Engineer: Which surface of the target does the binder cover?

Analyst: The target is a J domain-containing protein from Hymenobacter, possibly just one domain of it. The binder, a nanobody, covers helical segments from near both ends of the chain and the loops beside them, a surface that mixes arginines with nonpolar side chains. Every structure here is a prediction, and every change in binding is a computer model's judgment, with nothing measured.

Engineer: The target sequence is: MKEPPLQSYRARYAAFLLRWAQFSPALPKYYAALAQDRLRQKGHYGITDQQLYSLKNDGNMPDNPAIVDVLEELAKQYHPDKIRSEKDARKFLRTWEPRPGRKVQAALQAAA

The starting nanobody is: EVQLVESGGGLVQAGGSLRLSCVASGIDVDDNVMAWYRQPPGNERDWVATIMFSLTYYADSVKGRFTVSRDNAKNTLYLQMNSLEPEDTATYYCWDETNGIWGQGTLVTVSS

Backbone model:
């Protein structure tokens, strides 16, 4: 039986949400400016502050995985004590509904 | 060892309703990306519905008629099928995306 590629996208989003739910409460106040500095240092340009805000506030998965990696690094650096365990992150996600942007919403539905 | 066991299939008249169950062991259905697929006679398996954390997604052909849900206490995934049509005739399969495991299937036949 051939695995459908559409399940792969939903699984990727679920994995992203689980990571996000762990690190998001540990992000520092000025995370967007800090993230922009690190992304530029790593050769990633053209990321907007709005993309960073929508990721943190709404669970909007970015196309560029470096964005998630950088935000996770900031969380671990600034507030490691506020990072949720996987168990607590899953508990949070069972009651919280992300509001990703239209591109992610369409991809989650079109993965049908 | 992960196992998925579907039940609830049978013969039903067009316009009728059925609820399918998928009892899981070796996993927690709340922790995984879970889905329903169906295979009409002589055809490929088609995606029907997905549930992950608080999110649900449906194929266009079943939107508004089918509802995917789960019950943590029973470790069971459900598919409520309303307003059934002869085109819904298929073997319905439970799918655990995380582990790549199919159930054995349960046959639904919708007569006109």
């Amino acid at each position: 039986m051939k695995e459908p590629p559409l399940q792969s996208y939903r699984a990727r989003y679920a994995a992203f949400l689980l990571r996000w739910a762990q690190f998001s409460p540990a992000l520092p106040k000025y995370y967007a400016a800090l993230a922009q500095d690190r992304l530029r240092q790593k050769g990633h340009y053209g990321i907007t502050d709005q993309q960073l805000y929508s990721l943190k506030n709404d669970g909007n998965m970015p196309d560029n995985p470096a964005i998630v990696d950088v935000l996770e690094e900031l969380a671990k650096q600034y507030h490691p004590d506020k990072i949720r365990s996987e168990k607590d992150a899953r508990k949070f996600l069972r009651t919280w509904e992300p509001r990703p942007g239209r591109k992610v919403q369409a991809a989650l539905q079109a993965a049908a | 060892e992960v196992q998925l066991v579907e039940s609830g299939g049978g013969l039903v008249q067009a316009g009728g309703s059925l609820r399918l169950s998928c009892v899981a062991s070796g996993i927690d259905v709340d922790d995984n990306v879970m889905a329903w697929y169906r295979q009409p006679p002589g055809n490929e398996r088609d995606w029907v519905a997905t549930i992950m954390f608080s999110l649900t997604y449906y194929a266009d052909s079943v939107k508004g008629r089918f509802t995917v849900s789960r019950d943590n206490a029973k470790n069971t995934l459900y598919l409520q099928m309303n307003s059934l049509e002869p085109e819904d005739t298929a073997t319905y399969y439970c799918w655990d995306e995380t582990n790549g495991i199919w159930g054995q299937g349960t046959l639904v036949t919708v007569s006109s």

Numbering runs sequentially along each chain, without an antibody scheme. What happens with Trp95→Leu, in the binder's CDR3?

Analyst: This variant is predicted to bind more tightly and becomes the reference. Neither side chain holds a steady contact with the target, so the effect is probably indirect. The binder's Ser54 gains a hydrogen bond to the backbone of target Leu93 and a contact with Arg94, while contacts with target Arg10 and Ala11 are lost elsewhere. Removing the bulky ring may let the nanobody settle differently.

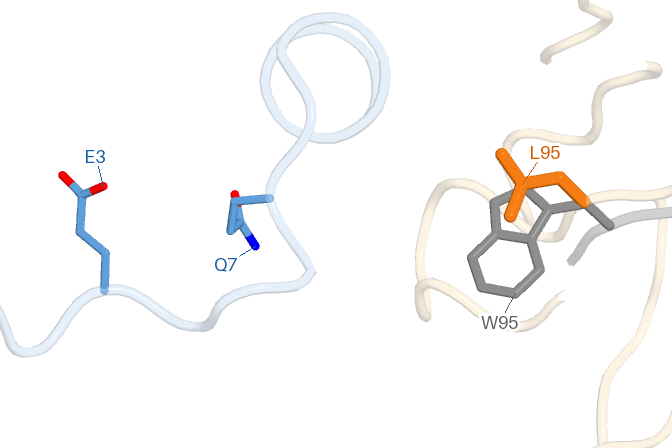
Trp95→Leu near target Glu3 and Gln7, with the old side chain gray, the new one orange and target residues blue. Only one of the repeated predictions is pictured each time, with dashes for its possible hydrogen bonds; some don't hold up in repeat predictions, and the text doesn't count them.

Engineer: What about Leu55→Ile together with Tyr57→Leu, both in CDR2?

Analyst: The pair is predicted to be helpful, and both replacements join the reference. Each keeps its partner: binder position 55 rests against target Pro98, and 57 against target Leu108. Nearby, the binder's Met52 trades target Tyr13 for Ala14. Aliphatic side chains may fit these nonpolar partners well, but neither replacement can be credited alone.

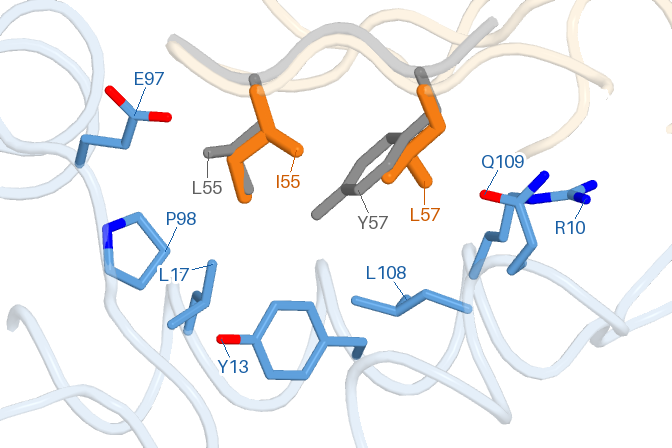
Leu55→Ile and Tyr57→Leu, with target residues including Tyr13, Pro98 and Leu108.

Engineer: And Tyr58→Leu in CDR2, with Leu95→Gly in CDR3?

Analyst: Together they are predicted to be harmless but bring no gain, so the reference stays. Binder position 58 hydrogen-bonds to target Gln109 through its backbone, which leucine does just as tyrosine did. Position 95 has no lasting target contact either way. That may be why both side chains can change.

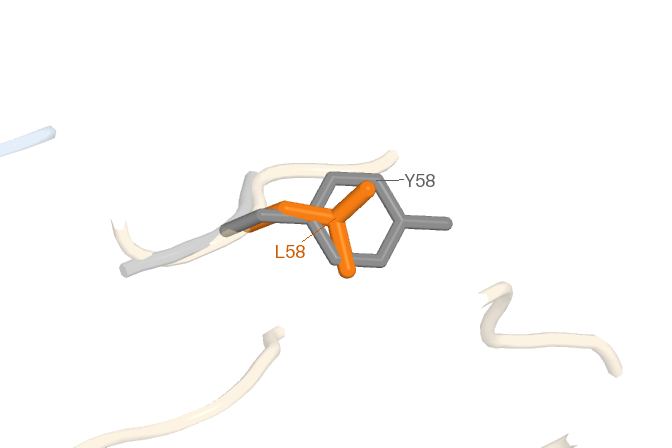
Tyr58→Leu, with no target residue close enough to be drawn.

Engineer: How does Thr98→Leu in CDR3 fare?

Analyst: It is expected to hurt and is not kept. The threonine has no steady target contact, and the leucine only grazes target Ala11. The binder's neighboring Glu97 stops lying against target Arg10, but that also happens harmlessly in the previous variant, so the contacts leave this result unexplained.

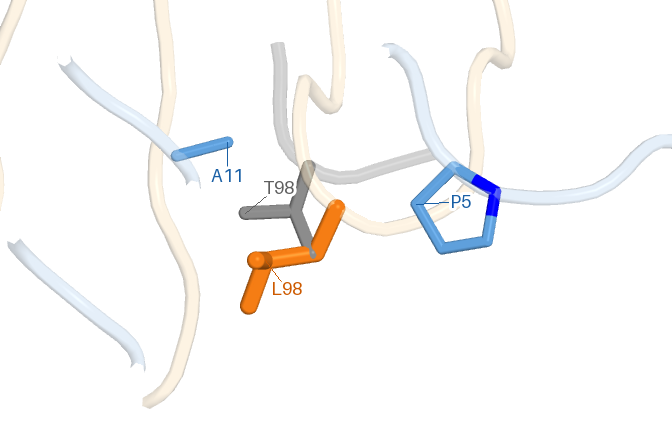
Thr98→Leu beside target Pro5 and Ala11.

Engineer: What about Asp31→Gly in CDR1, combined with Ala59→Leu in CDR2?

Analyst: The model finds this variant less likely to bind, and the reference is unchanged. The binder's Asp31 lies against target Arg90 and forms salt bridges with both Arg90 and Arg94. Glycine keeps only the backbone hydrogen bond to Arg90. At binder position 59, leucine loses alanine's faint contact with target Gln109. Stripping a side chain from beside the arginines is a plausible cause, though either replacement could contribute.

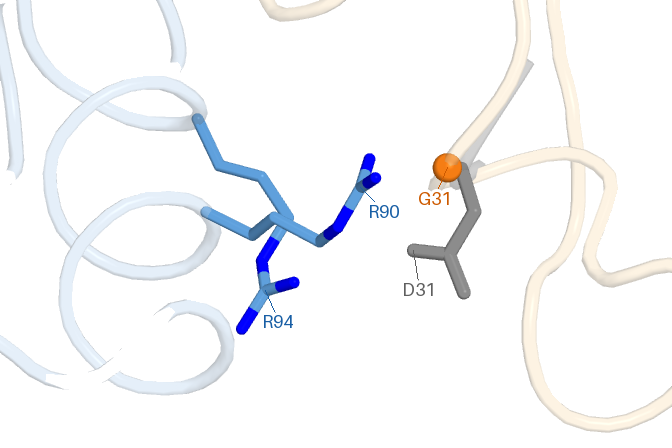
Asp31→Gly next to target Arg90 and Arg94.

Engineer: What does Glu97→Lys in the binder's CDR3 do?

Analyst: It is predicted to bind far more weakly and is dropped. The glutamate lies along target Arg10 and forms a salt bridge with it, whereas lysine merely brushes target Ser8 and Ala112. The binder's Asp30 also loses a salt bridge to target Arg94. The likely problem is that a positive charge now sits where a negative one complemented Arg10.

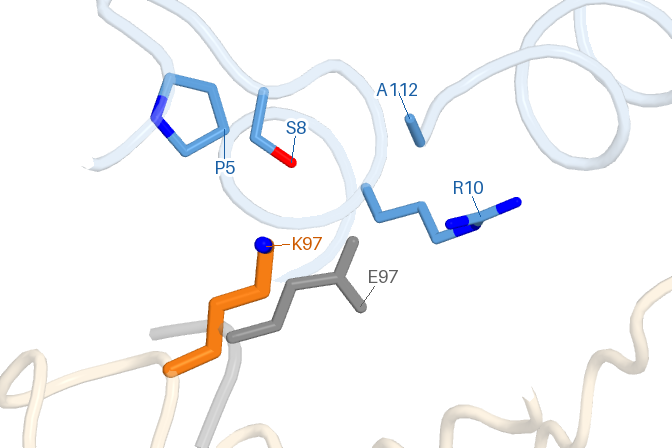
Glu97→Lys among target Pro5, Ser8, Arg10 and Ala112.

Engineer: And Glu97→Tyr at the same position?

Analyst: Tyrosine is predicted to be harmful, though less so than lysine, and Glu97 stays. The ring rests on target Ala11, but the salt bridge and contact with Arg10 are gone. Taken together, the two variants suggest that losing the acid has a cost and reversing its charge costs more.

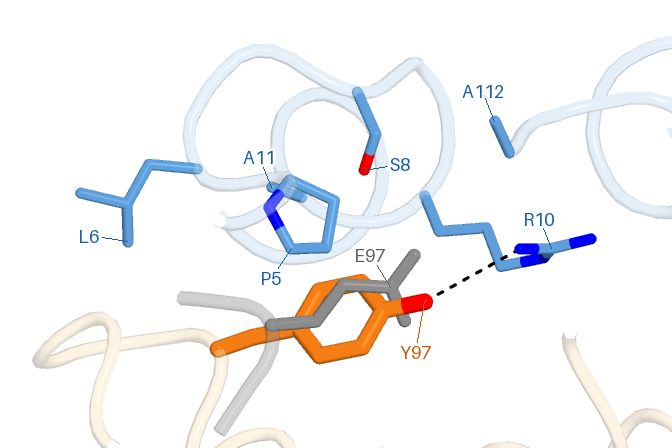
Glu97→Tyr, with target residues including Ser8, Arg10 and Ala11.

Engineer: What happens with Met52→Phe in CDR2?

Analyst: Tighter binding is predicted, and Phe52 is carried into the reference. Methionine touches target Arg10 and Ala14, while phenylalanine keeps Ala14 and exchanges Arg10 for Tyr13. A rigid, flat ring probably suits this part of the helix, where a small alanine leaves room and a tyrosine offers an aromatic neighbor.

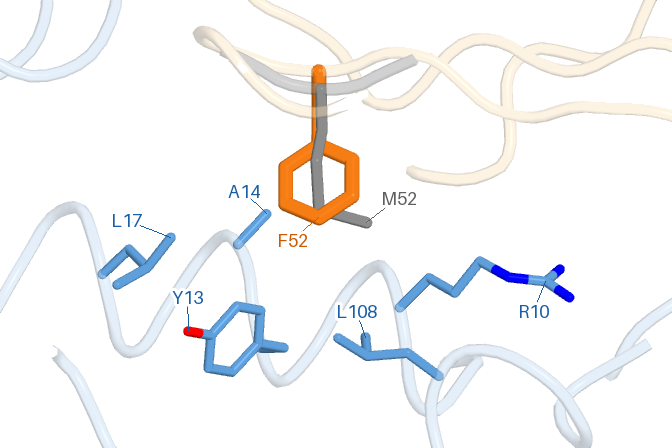
Met52→Phe, with target residues including Arg10, Tyr13 and Ala14.

Engineer: How about Phe53→Leu with Leu57→Phe, both in CDR2?

Analyst: This variant is much less likely to bind, by the model, and neither replacement is kept. The binder's Phe53 spans target Ala14, Leu17 and Leu93, bridging two helices. Leucine reaches only Leu93 and Arg94. The binder's Phe52 also loses target Tyr13, and its Ser54 loses the backbone-to-backbone hydrogen bond with Leu93. Phe57 keeps target Leu108 and adds Arg10, so the contacts point toward position 53, although the pair cannot prove it.

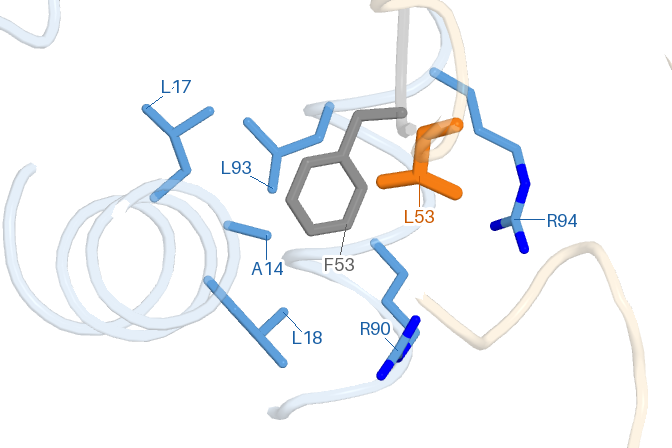
Phe53→Leu, with target residues including Ala14, Leu17, Leu93 and Arg94.

Engineer: What about Leu57→Ala on its own?

Analyst: It is expected to hurt badly, so Leu57 remains. The leucine sits against target Leu108, while alanine loses that contact and just skims Gln109. The binder's Tyr37 and Thr50 gain hydrogen bonds to target Arg10, yet these evidently do not compensate. Position 57 seems to need enough nonpolar bulk to reach Leu108.

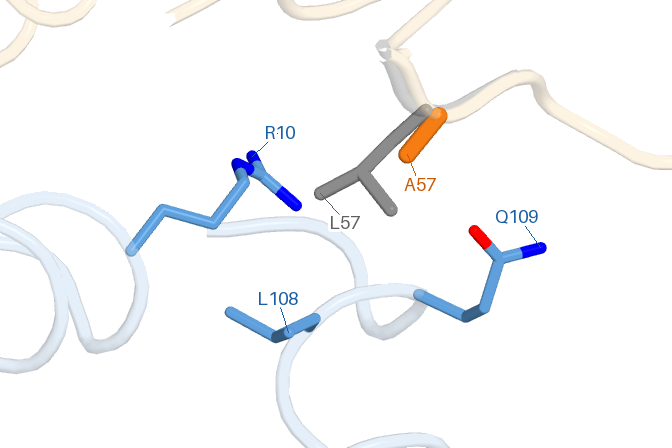
Leu57→Ala near target Arg10, Leu108 and Gln109.

Engineer: And Phe53→Val alone?

Analyst: Much weaker binding is predicted, and the reference keeps Phe53. Valine holds on to target Leu93 but no longer reaches Ala14 or Leu17, and the binder's Ser54 again loses its backbone-to-backbone bond with Leu93. This variant isolates position 53, and it suggests that being hydrophobic is insufficient there: the side chain has to span both helices.

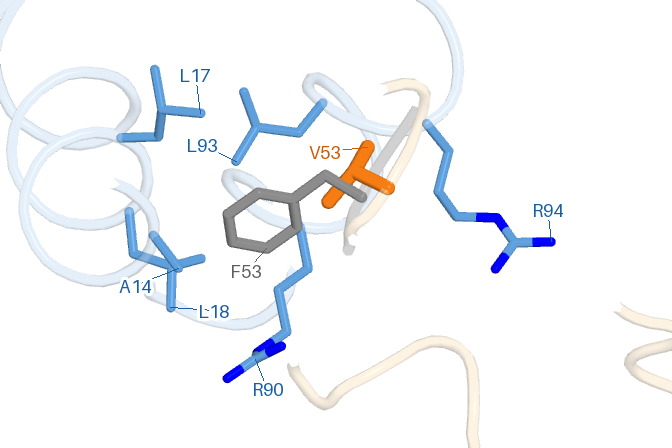
Phe53→Val, with target residues including Ala14, Leu17 and Leu93.

Engineer: What comes of Phe53→Ile together with Ser54→Lys, its CDR2 neighbor?

Analyst: The combination is predicted to be very harmful and is set aside. Isoleucine touches target Leu17 and Pro98, giving up Ala14 and Leu93. The binder's Ser54 hydrogen-bonds to the backbone of target Leu93 and Trp96; lysine loses these bonds and lies against target Arg94, Trp96 and Glu97. Both the nonpolar bridge and the polar anchor are disturbed, and their shares cannot be separated.

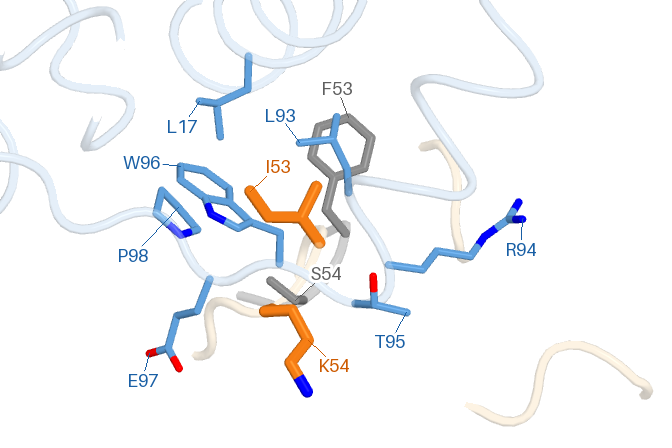
Ser54→Lys and Phe53→Ile, with target residues including Leu17, Leu93, Trp96 and Pro98.

Engineer: How does Ser54→Pro with Leu95→Gly turn out?

Analyst: By the model, this variant is far less likely to bind, and it is not adopted. Proline touches target Leu93 and Arg94 but makes none of serine's hydrogen bonds, having neither a hydroxyl nor a backbone NH. Binder position 95 still has no steady contact. Since Gly95 was tolerated in an earlier pair, proline is the likelier cause.

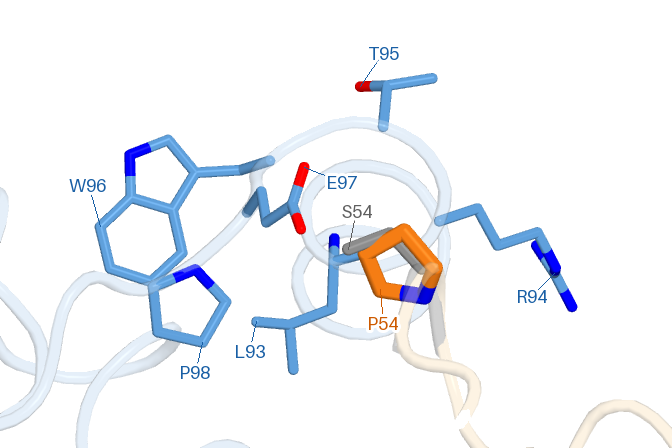
Ser54→Pro, with target residues including Leu93, Arg94 and Trp96.

Engineer: What about Asp30→Ile in CDR1 with Thr50→Arg in CDR2?

Analyst: These are expected to hurt severely and are not kept. In the reference, the binder's Asp30 lies against target Arg94 and its Thr50 against target Arg10. The model cannot place the variant with confidence, so there are no new contacts to interpret. Removing an acid beside one arginine and adding a bulky positive group beside another could each be unfavorable.

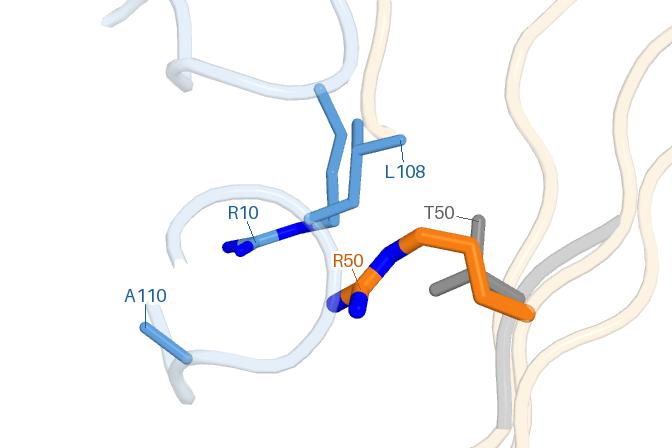
Thr50→Arg near target Arg10, Leu108 and Ala110.

Engineer: And Ala59→Asp in CDR2?

Analyst: It is predicted to be harmless, with no real gain, so the reference stands. Alanine and aspartate both make only glancing contact with target Gln109. The position appears peripheral, and the added charge finds no partner on the target.

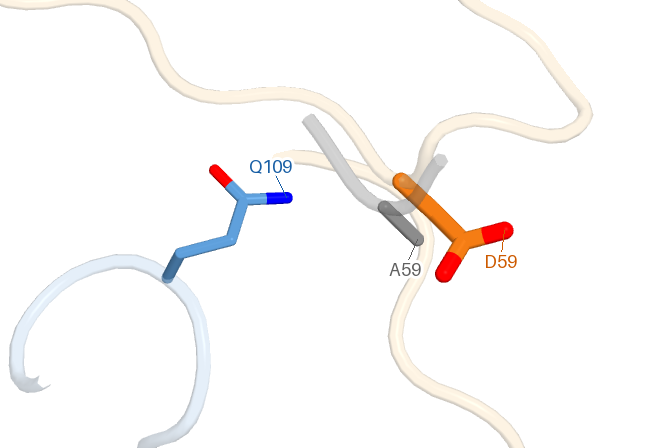
Ala59→Asp beside target Gln109.

Engineer: What does Asp31→Glu in CDR1 do?

Analyst: Predicted binding is about the same, and Asp31 stays. Glutamate keeps the backbone hydrogen bond to target Arg90 and still lies against it, but loses the salt bridges to Arg90 and Arg94. Those particular bridges therefore seem dispensable. Contact with Arg90 and a nearby negative charge, both missing with glycine, may matter more.

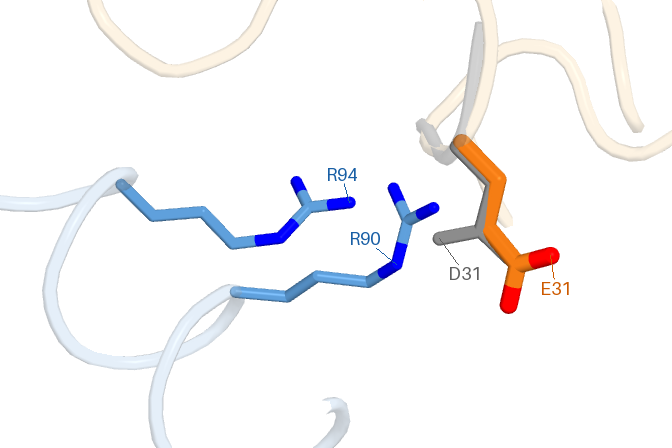
Asp31→Glu next to target Arg90 and Arg94.

Engineer: Which design is best overall?

Analyst: The one carrying Met52→Phe, Leu55→Ile, Tyr57→Leu and Trp95→Leu. It is predicted to bind far more tightly than the starting nanobody, and its interface is modelled with confidence.

Its sequence is: EVQLVESGGGLVQAGGSLRLSCVASGIDVDDNVMAWYRQPPGNERDWVATIFFSITLYADSVKGRFTVSRDNAKNTLYLQMNSLEPEDTATYYCLDETNGIWGQGTLVTVSS

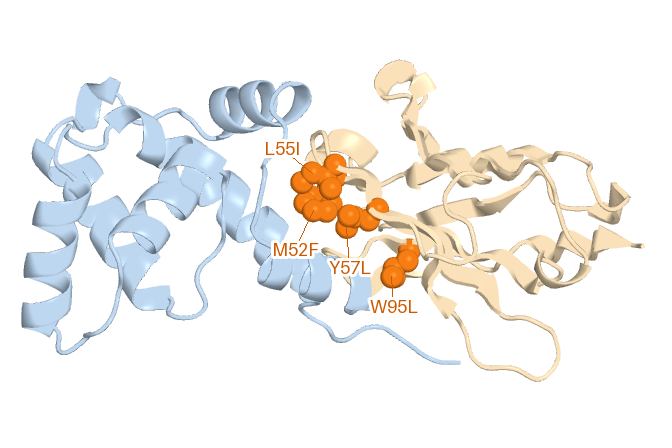
The whole final complex, with the target pale blue, the binder pale orange and the side chains that differ from the start as orange spheres.

Engineer: So what does this target want from a binder?

Analyst: The predictions favor a largely nonpolar CDR2 flanked by acidic residues. The binder's Phe53 bridges target Ala14, Leu17 and Leu93, and its Phe52 covers Tyr13 and Ala14. Its Leu57 reaches target Leu108, and its Ile55 meets Pro98. Among them, a small hydrogen-bonding residue, Ser54, ties the loop to the target backbone at Leu93 and Trp96. On the flanks, the binder's Glu97 pairs with target Arg10, and either acid serves at binder position 31, beside Arg90. Binder positions 58, 59 and 95 allow some variation, though leucine is favored over tryptophan at 95.

The predictions argue against shrinking binder position 53 or cutting 57 down to alanine, giving up the acid at 97, placing positive charge near target Arg10, and putting leucine at binder position 98. With less certainty, because those replacements come in pairs, they also disfavor losing Ser54's hydrogen bonds or the acids at binder positions 30 and 31.